Substitutions in a minibinder against an Actinoplanes DUF1540 protein

The starting design was a helical minibinder of 85 residues that lay with its second and third helices against loops of a DUF1540 domain-containing protein from an unclassified Actinoplanes. All structures and binding effects described here were computed, and none was measured.

Target sequence: MTQMMAMPRVQTCTVSGCGYNHDGCTAFAITIGRASSACDTFIDTADKGGMGQAEAQVGACKRAECVHNTELECHAPSIAVGAGLDRADCLTFEAR

Starting binder: QSYEELLDGFLNADSLMEQQNYALMIVRKLMGGNPRIHRQAHIPVHDVHRERNEAGLKSPKGIRETAKEVLAIIEKWARIFARNQ

Computed backbone of the complex, before any changes:
Amino acid sequence: MTQMMAMPRVQTCTVSGCGYNHDGCTAFAITIGRASSACDTFIDTADKGGMGQAEAQVGACKRAECVHNTELECHAPSIAVGAGLDRADCLTFEAR
Amino acid sequence: QSYEELLDGFLNADSLMEQQNYALMIVRKLMGGNPRIHRQAHIPVHDVHRERNEAGLKSPKGIRETAKEVLAIIEKWARIFARNQ
Repeated sequence: MTQMMAMPRVQTCTVSGCGYNHDGCTAFAITIGRASSACDTFIDTADKGGMGQAEAQVGACKRAECVHNTELECHAPSIAVGAGLDRADCLTFEAR
Repeated sequence: QSYEELLDGFLNADSLMEQQNYALMIVRKLMGGNPRIHRQAHIPVHDVHRERNEAGLKSPKGIRETAKEVLAIIEKWARIFARNQ
């Protein structure tokens, strides 16, 4: 059976200081999983980069405590990134 | 996009942010059929770029050297993927 790859969309990102954020996250895929479910893809730079369109997906999540996490995949329908304990956190995180 | 188009974009990227996008697209293109291997390749490729971005690397030479390191990681996992088909 073909395995299904779960890469939900980053629906919103309100972290305007991130180099990938130009009207939404333009990274191809992000990684979540620092100690507070921080976005490890966040880059504090004024230089804007990434792809031309804001179509980012979650490529991996290291936060195994999240109810949406199965084997480092996020299975939420989508996620939101914004300020939390860190400047850029997954706001969709829910502890088991 | 084809692998050849993605590789061309990756090798010609002018920034680490653009290079990372192409690199992760390549990882998905080559290894997306095995989610476990895909994730095991995705993380180190991502983390090399995160490290270099946090260090403020912007020079063309540094970006090209990063591309060589990242390609080595991609090639390693592509070989592992091929053995596990």

Helix 2 covered a largely nonpolar surface around target Tyr20, Phe28 and Met51. Helix 3 made more polar contacts, with target Thr31, Asp40, Lys62 and Glu71. Each variant was compared with the template, meaning the best design up to that point. Residues belong to the binder unless assigned to the target.

The first variant was Asn21Tyr/Leu24Phe/Pro35Val. Asn21 had hydrogen-bonded to the backbone of target Thr26 and Phe28, Leu24 lay against that phenylalanine, and Pro35 met target Gln3. Predicted binding was much weaker. Both new rings reached target Phe28, but Tyr21 made neither hydrogen bond and Val35 only grazed the target. Losing the backbone bonds may have outweighed the added bulk.

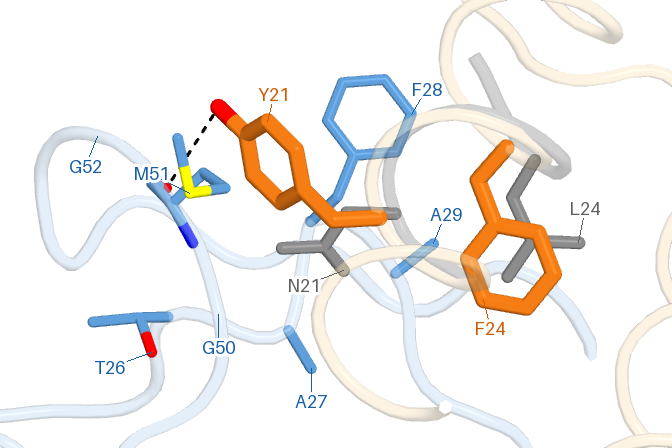
Asn21Tyr and Leu24Phe near target Thr26, Phe28 and Met51, with old side chains gray, new ones orange and target residues blue. The close-ups each come from a single predicted structure, whose polar contacts are dashed; the discussion ignores those that don't recur across predictions.

Asp47His replaced the binder's salt-bridge partner for target Lys62. It was far inferior by the score. His47 found no lasting contact, and packing further along helix 3 was lost too, suggesting that the charge pair helped seat the helix.

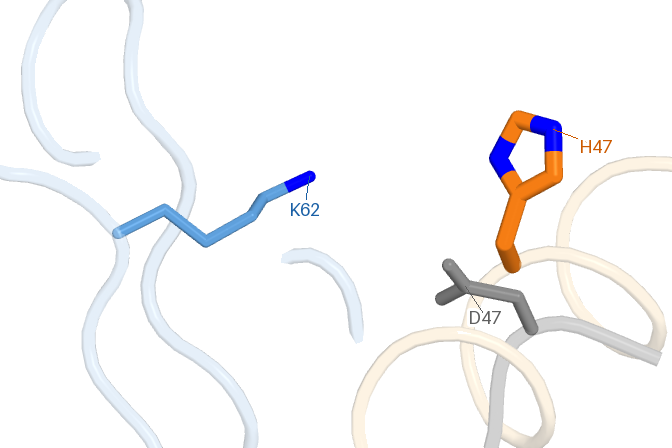
Asp47His beside target Lys62.

Met17Leu/Gln20Glu/Asn21Tyr altered three helix 2 contacts: Met17 nestled among target Gly19, Tyr20, Ile43, Asp47 and Gly49, Gln20 hydrogen-bonded to target Tyr20, and Asn21 held the target backbone. Predicted binding was greatly reduced. The variant could not be placed reliably, so the responsible substitution was unclear.

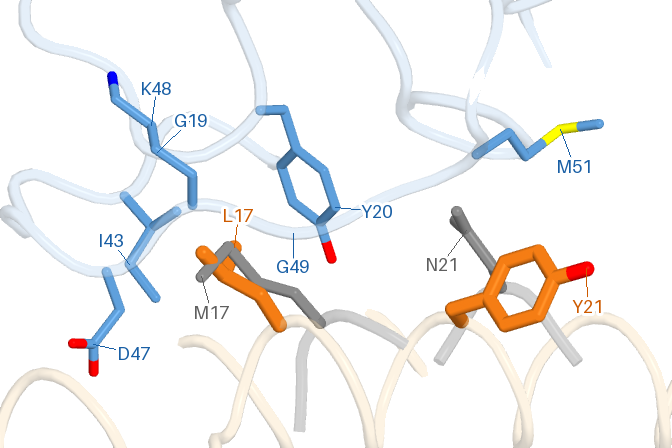
Met17Leu and Asn21Tyr near target Tyr20, Ile43 and Met51.

In Asn21Tyr/Asn34His/Ile43Trp, the same asparagine changed along with Asn34, which brushed target Gln3, and Ile43, which rested on target Ala60. Predicted binding was far weaker, with no dependable pose. Every variant carrying Tyr21 had fared badly, though always with other substitutions present.

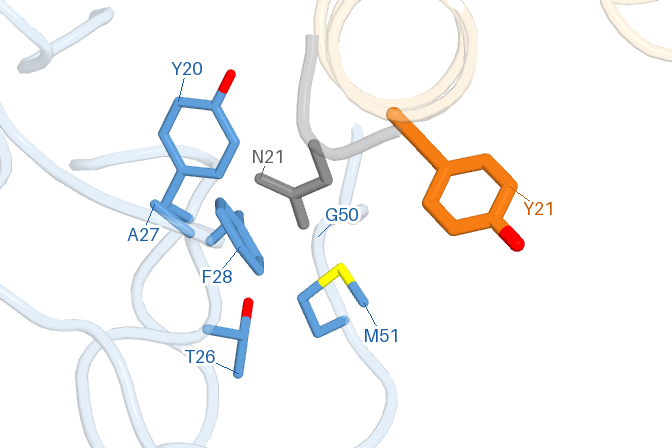
Asn21Tyr near target Thr26, Ala27 and Phe28.

His46Tyr changed a residue that sat among target Thr31, Asp40 and Thr41 and hydrogen-bonded to the last. Predicted binding was sharply reduced. The tyrosine bonded instead to the backbone of target Ala29 and Ile30, while Arg39 lost its salt bridge to target Glu71. The longer side chain may have shifted helix 3.

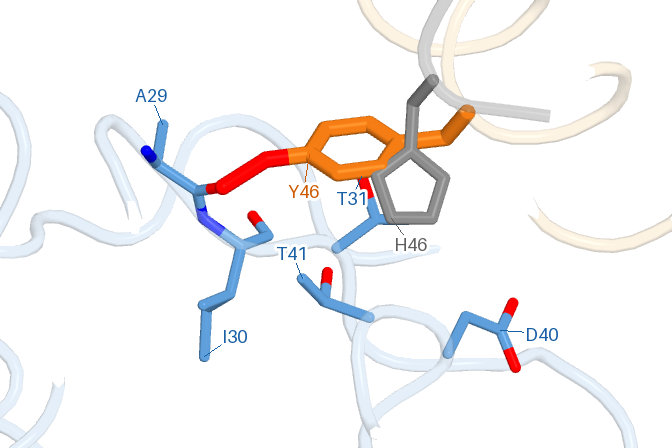
His46Tyr among target Ala29, Ile30, Thr31, Asp40 and Thr41.

Met17Ile/Arg39Val/Arg50Tyr combined a change at the methionine beside target Tyr20 with removal of two arginines, Arg39 paired with target Glu71 and Glu73, and Arg50 with target Asp40. It was inferior by the score. Ile17 kept most of the old contacts, whereas Val39 and Tyr50 offered only packing, making the missing salt bridges a plausible cause.

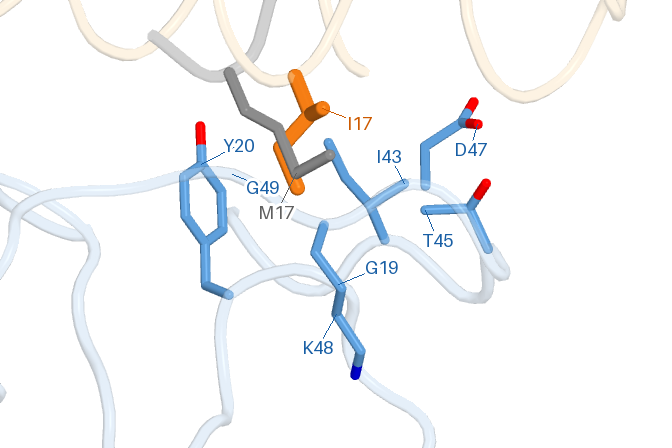
Met17Ile beside target Gly19, Tyr20, Ile43 and Gly49.

Next came Leu24Tyr/His38Phe/His46Leu, at positions that touched target Phe28, Met5 and the Thr31/Thr41 pair, respectively. Predicted binding was much weaker. Tyr24 reached further across the target and Phe38 stayed on target Met5, but Leu46 retained only target Thr31. As with Tyr46, the bonds to target Thr41 and Glu71 disappeared, hinting that histidine's size and polarity both suited this site.

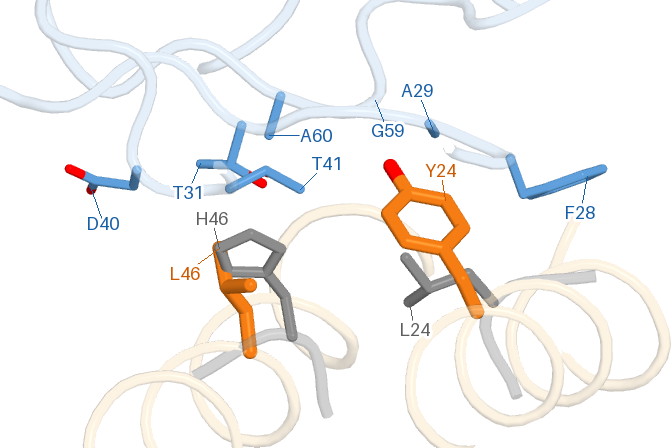
Leu24Tyr and His46Leu near target Phe28, Ala29, Thr31 and Thr41.

Met25Phe/Arg28Gln/Arg39Asp replaced Met25, on target Phe28 and Met51, Arg28, on target Met7 and Phe28, and the arginine facing the target glutamates. By the score it was far inferior, and its placement was uncertain. Repulsion between Asp39 and those glutamates would be expected, although its share could not be separated.

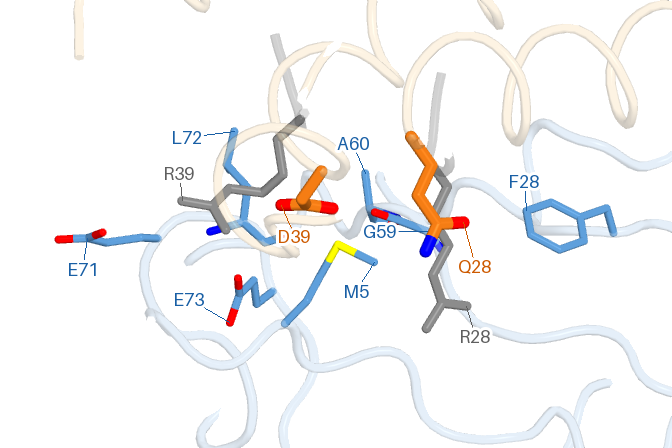
Arg39Asp and Arg28Gln laid onto the earlier design's pose, near target Phe28, Glu71 and Glu73.

Leu24Lys stood alone, at the leucine lying against target Phe28. Predicted binding was greatly reduced, and no convincing complex emerged. A charged amine was probably costly to bury on this nonpolar surface.

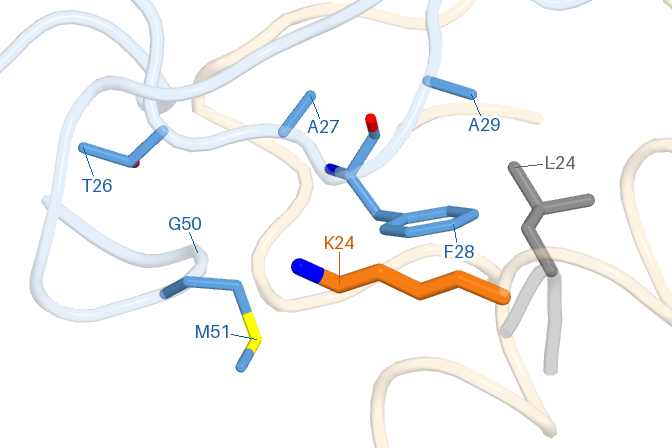
Leu24Lys laid onto the earlier design's pose, near target Phe28, Ala29 and Met51.

Leu24Thr/Asp47Phe/Lys58Leu changed that leucine and two salt-bridging residues, binder Asp47 opposite target Lys62 and binder Lys58 opposite target Asp47. Predicted binding was far weaker. There was no trustworthy pose to inspect, but the result agreed with the single substitutions at positions 24 and 47.

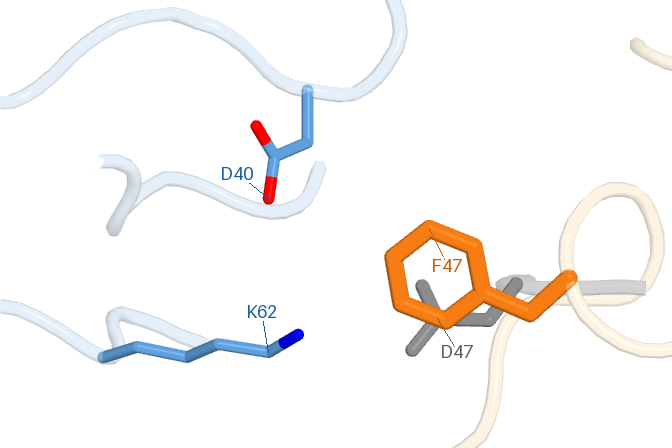
Asp47Phe laid onto the earlier design's pose, near target Asp40 and Lys62.

Phe81His lay in helix 4, where the phenylalanine had no stable target contact. Predicted binding was improved, and this variant became the template. His81 also stayed clear of the target. Elsewhere, Leu24 gained target Ala29, Pro35 gained target Met4, and His46 added a hydrogen bond to target Thr31 while losing packing on Thr41. The contacts did not explain how a distant substitution did this.

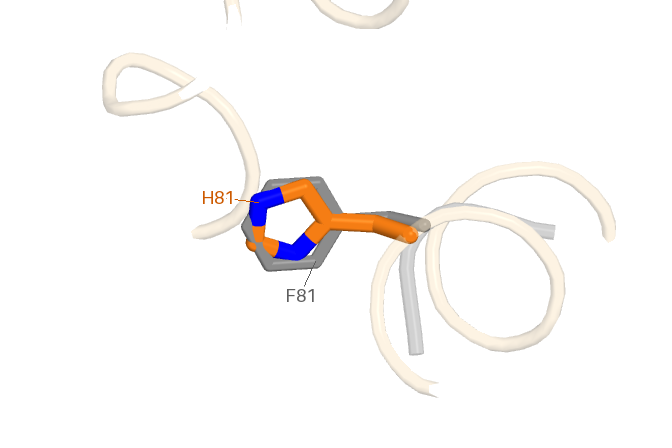
Phe81His, with no target residue close enough to be drawn.

On that template, Asn53Arg lengthened a residue that touched target Ile43. Predicted binding was weaker. Arg53 kept the contact and hydrogen-bonded to the backbone of target Thr41, but Asn21 lost its bond to target Thr26, and binder Asp47 came close to the like-charged target Asp40. Those costs may have exceeded the gain.

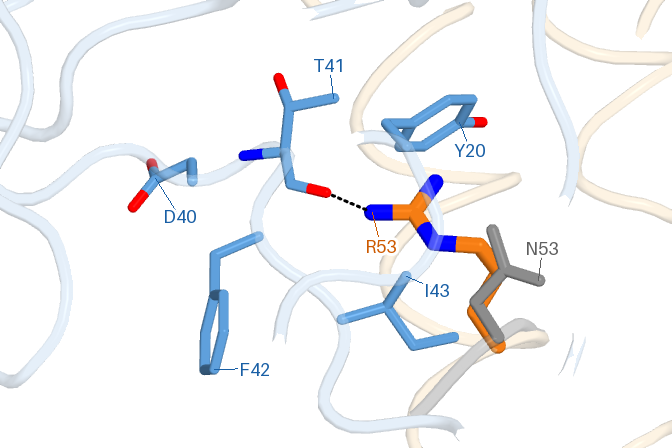
Asn53Arg near target Asp40, Thr41 and Ile43.

Arg28Tyr put a ring where the arginine had lain across target Met7 and Phe28. Predicted binding was essentially unchanged, and the template stayed. Tyr28 added packing on target Met4 and a hydrogen bond to the Met5 backbone, while Pro35 and Arg39 lost contacts with the same N-terminal stretch, apparently an even trade.

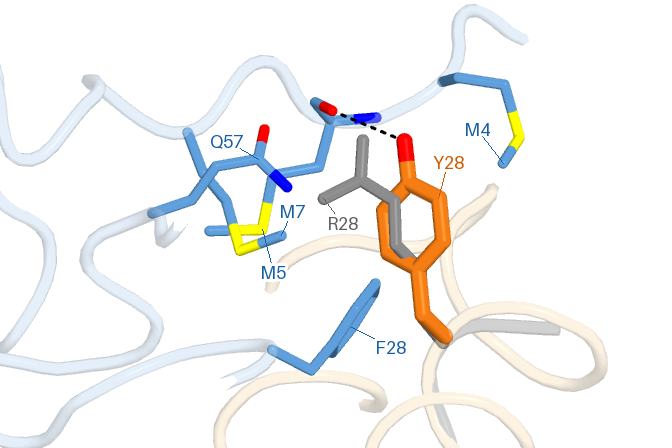
Arg28Tyr near target Met4, Met5, Met7 and Phe28.

Ile43Val trimmed the binder's contact with target Ala60 by one carbon. The variant was inferior by the score. Valine only skimmed target Ala60, Lys62 and Leu72, so the extra reach of isoleucine probably mattered.

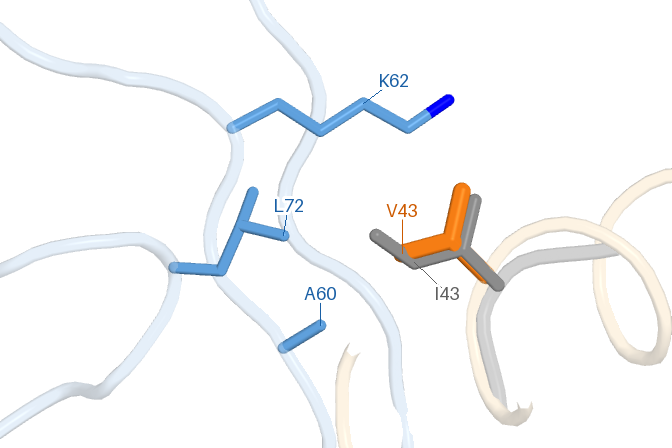
Ile43Val facing target Ala60, Lys62 and Leu72.

Met25Ile/Arg28Met/Gly32Tyr changed two residues on target Phe28 and a loop glycine that lightly touched the target's N-terminal stretch. Predicted binding was reduced. Ile25 and Met28 preserved the old packing and Tyr32 reached target Thr2, but Arg39 and His46 lost contacts in helix 3. No single substitution could be blamed.

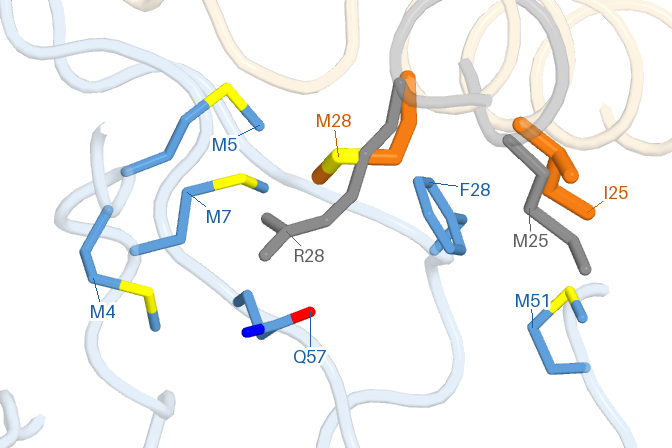
Arg28Met and Met25Ile near target Met5, Met7, Phe28 and Met51.

Arg28Tyr/His49Leu/Asn53Arg revisited the positions on target Met7/Phe28 and Ile43 and added His49, which had no persistent target contact. Predicted binding was stronger, and all three substitutions entered the template. Tyr28 again bonded to the backbone of target Met5, now joined by a backbone-to-backbone bond from Gly32. Arg53 bonded to the backbone of both target Asp40 and Thr41, while Leu49 stayed off the target. Neither Tyr28 nor Arg53 had helped alone and Leu49 was never tried alone, so the gain could be assigned only to the combination.

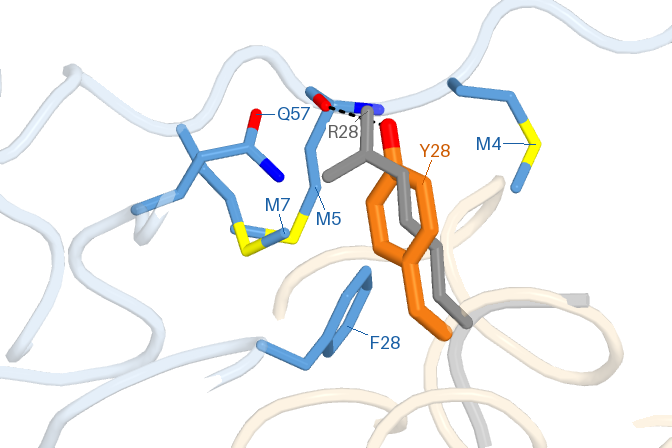
Arg28Tyr against target Met4, Met5, Met7 and Phe28.

Gly32Met added a side chain to the glycine now bonded to target Met5. Predicted binding was weaker. Met32 made only glancing contact, and both its own backbone bond and the bond from Tyr28 to target Met5 were gone. Glycine probably allowed a close approach that a side chain obstructed.

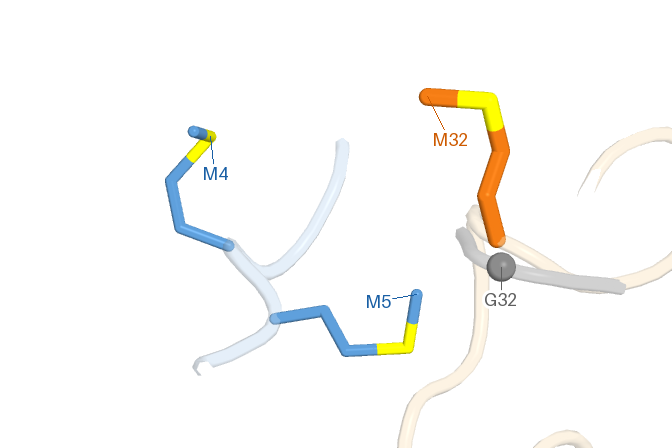
Gly32Met beside target Met4 and Met5.

Tyr28Phe removed the hydroxyl from the ring that packed on target Met4, Met5, Met7 and Phe28 and bonded to the Met5 backbone. It was inferior by the score. The phenylalanine kept most of the packing but lost target Met4 and the hydrogen bond, and the Gly32 bond went too. In this template, the hydroxyl and glycine appeared to hold the target's N-terminal stretch together.

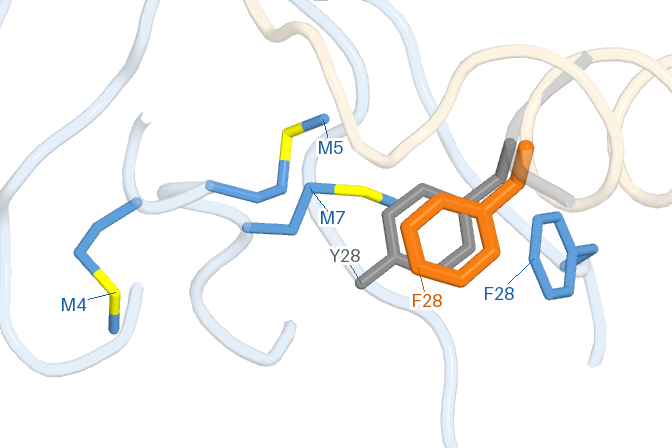
Tyr28Phe near target Met4, Met5, Met7 and Phe28.

The best design overall carried Arg28Tyr/His49Leu/Asn53Arg/Phe81His. Its predicted binding was much stronger than that of the start, and its interface was modelled with confidence.

Final binder: QSYEELLDGFLNADSLMEQQNYALMIVYKLMGGNPRIHRQAHIPVHDVLRERREAGLKSPKGIRETAKEVLAIIEKWARIHARNQ

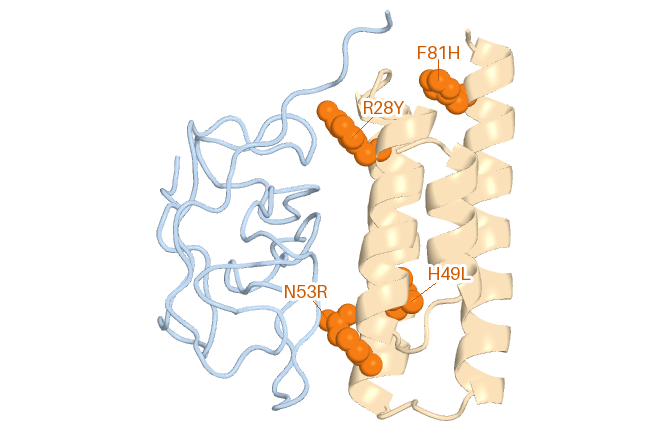
The final complex, with the target pale blue, the binder pale orange and side chains that differ from the start as orange spheres.

Along helix 2, the predictions favored nonpolar side chains at 17, 24 and 25 for the surface spanning target Tyr20, Phe28, Ala29 and Met51, with Gln20 and Asn21 supplying hydrogen bonds. The clearest evidence there was for leucine over lysine at 24, since the other positions changed only in groups. Tyr28 and Gly32 suited the backbone of target Met5, in a design that also held Leu49, Arg53 and the distant His81.

Along helix 3, they favored complementary charges, with Arg39 for target Glu71, Asp47 for target Lys62 and Arg50 for target Asp40, of which only Asp47 was tested singly. They also favored isoleucine at 43 against target Ala60 and histidine at 46 between target Thr31 and Thr41. The changes to avoid were a charge at 24, bulk at 32, loss of the Tyr28 hydroxyl, a shorter side chain at 43, tyrosine at 46 and probably 21, and removal of the helix 3 salt bridges.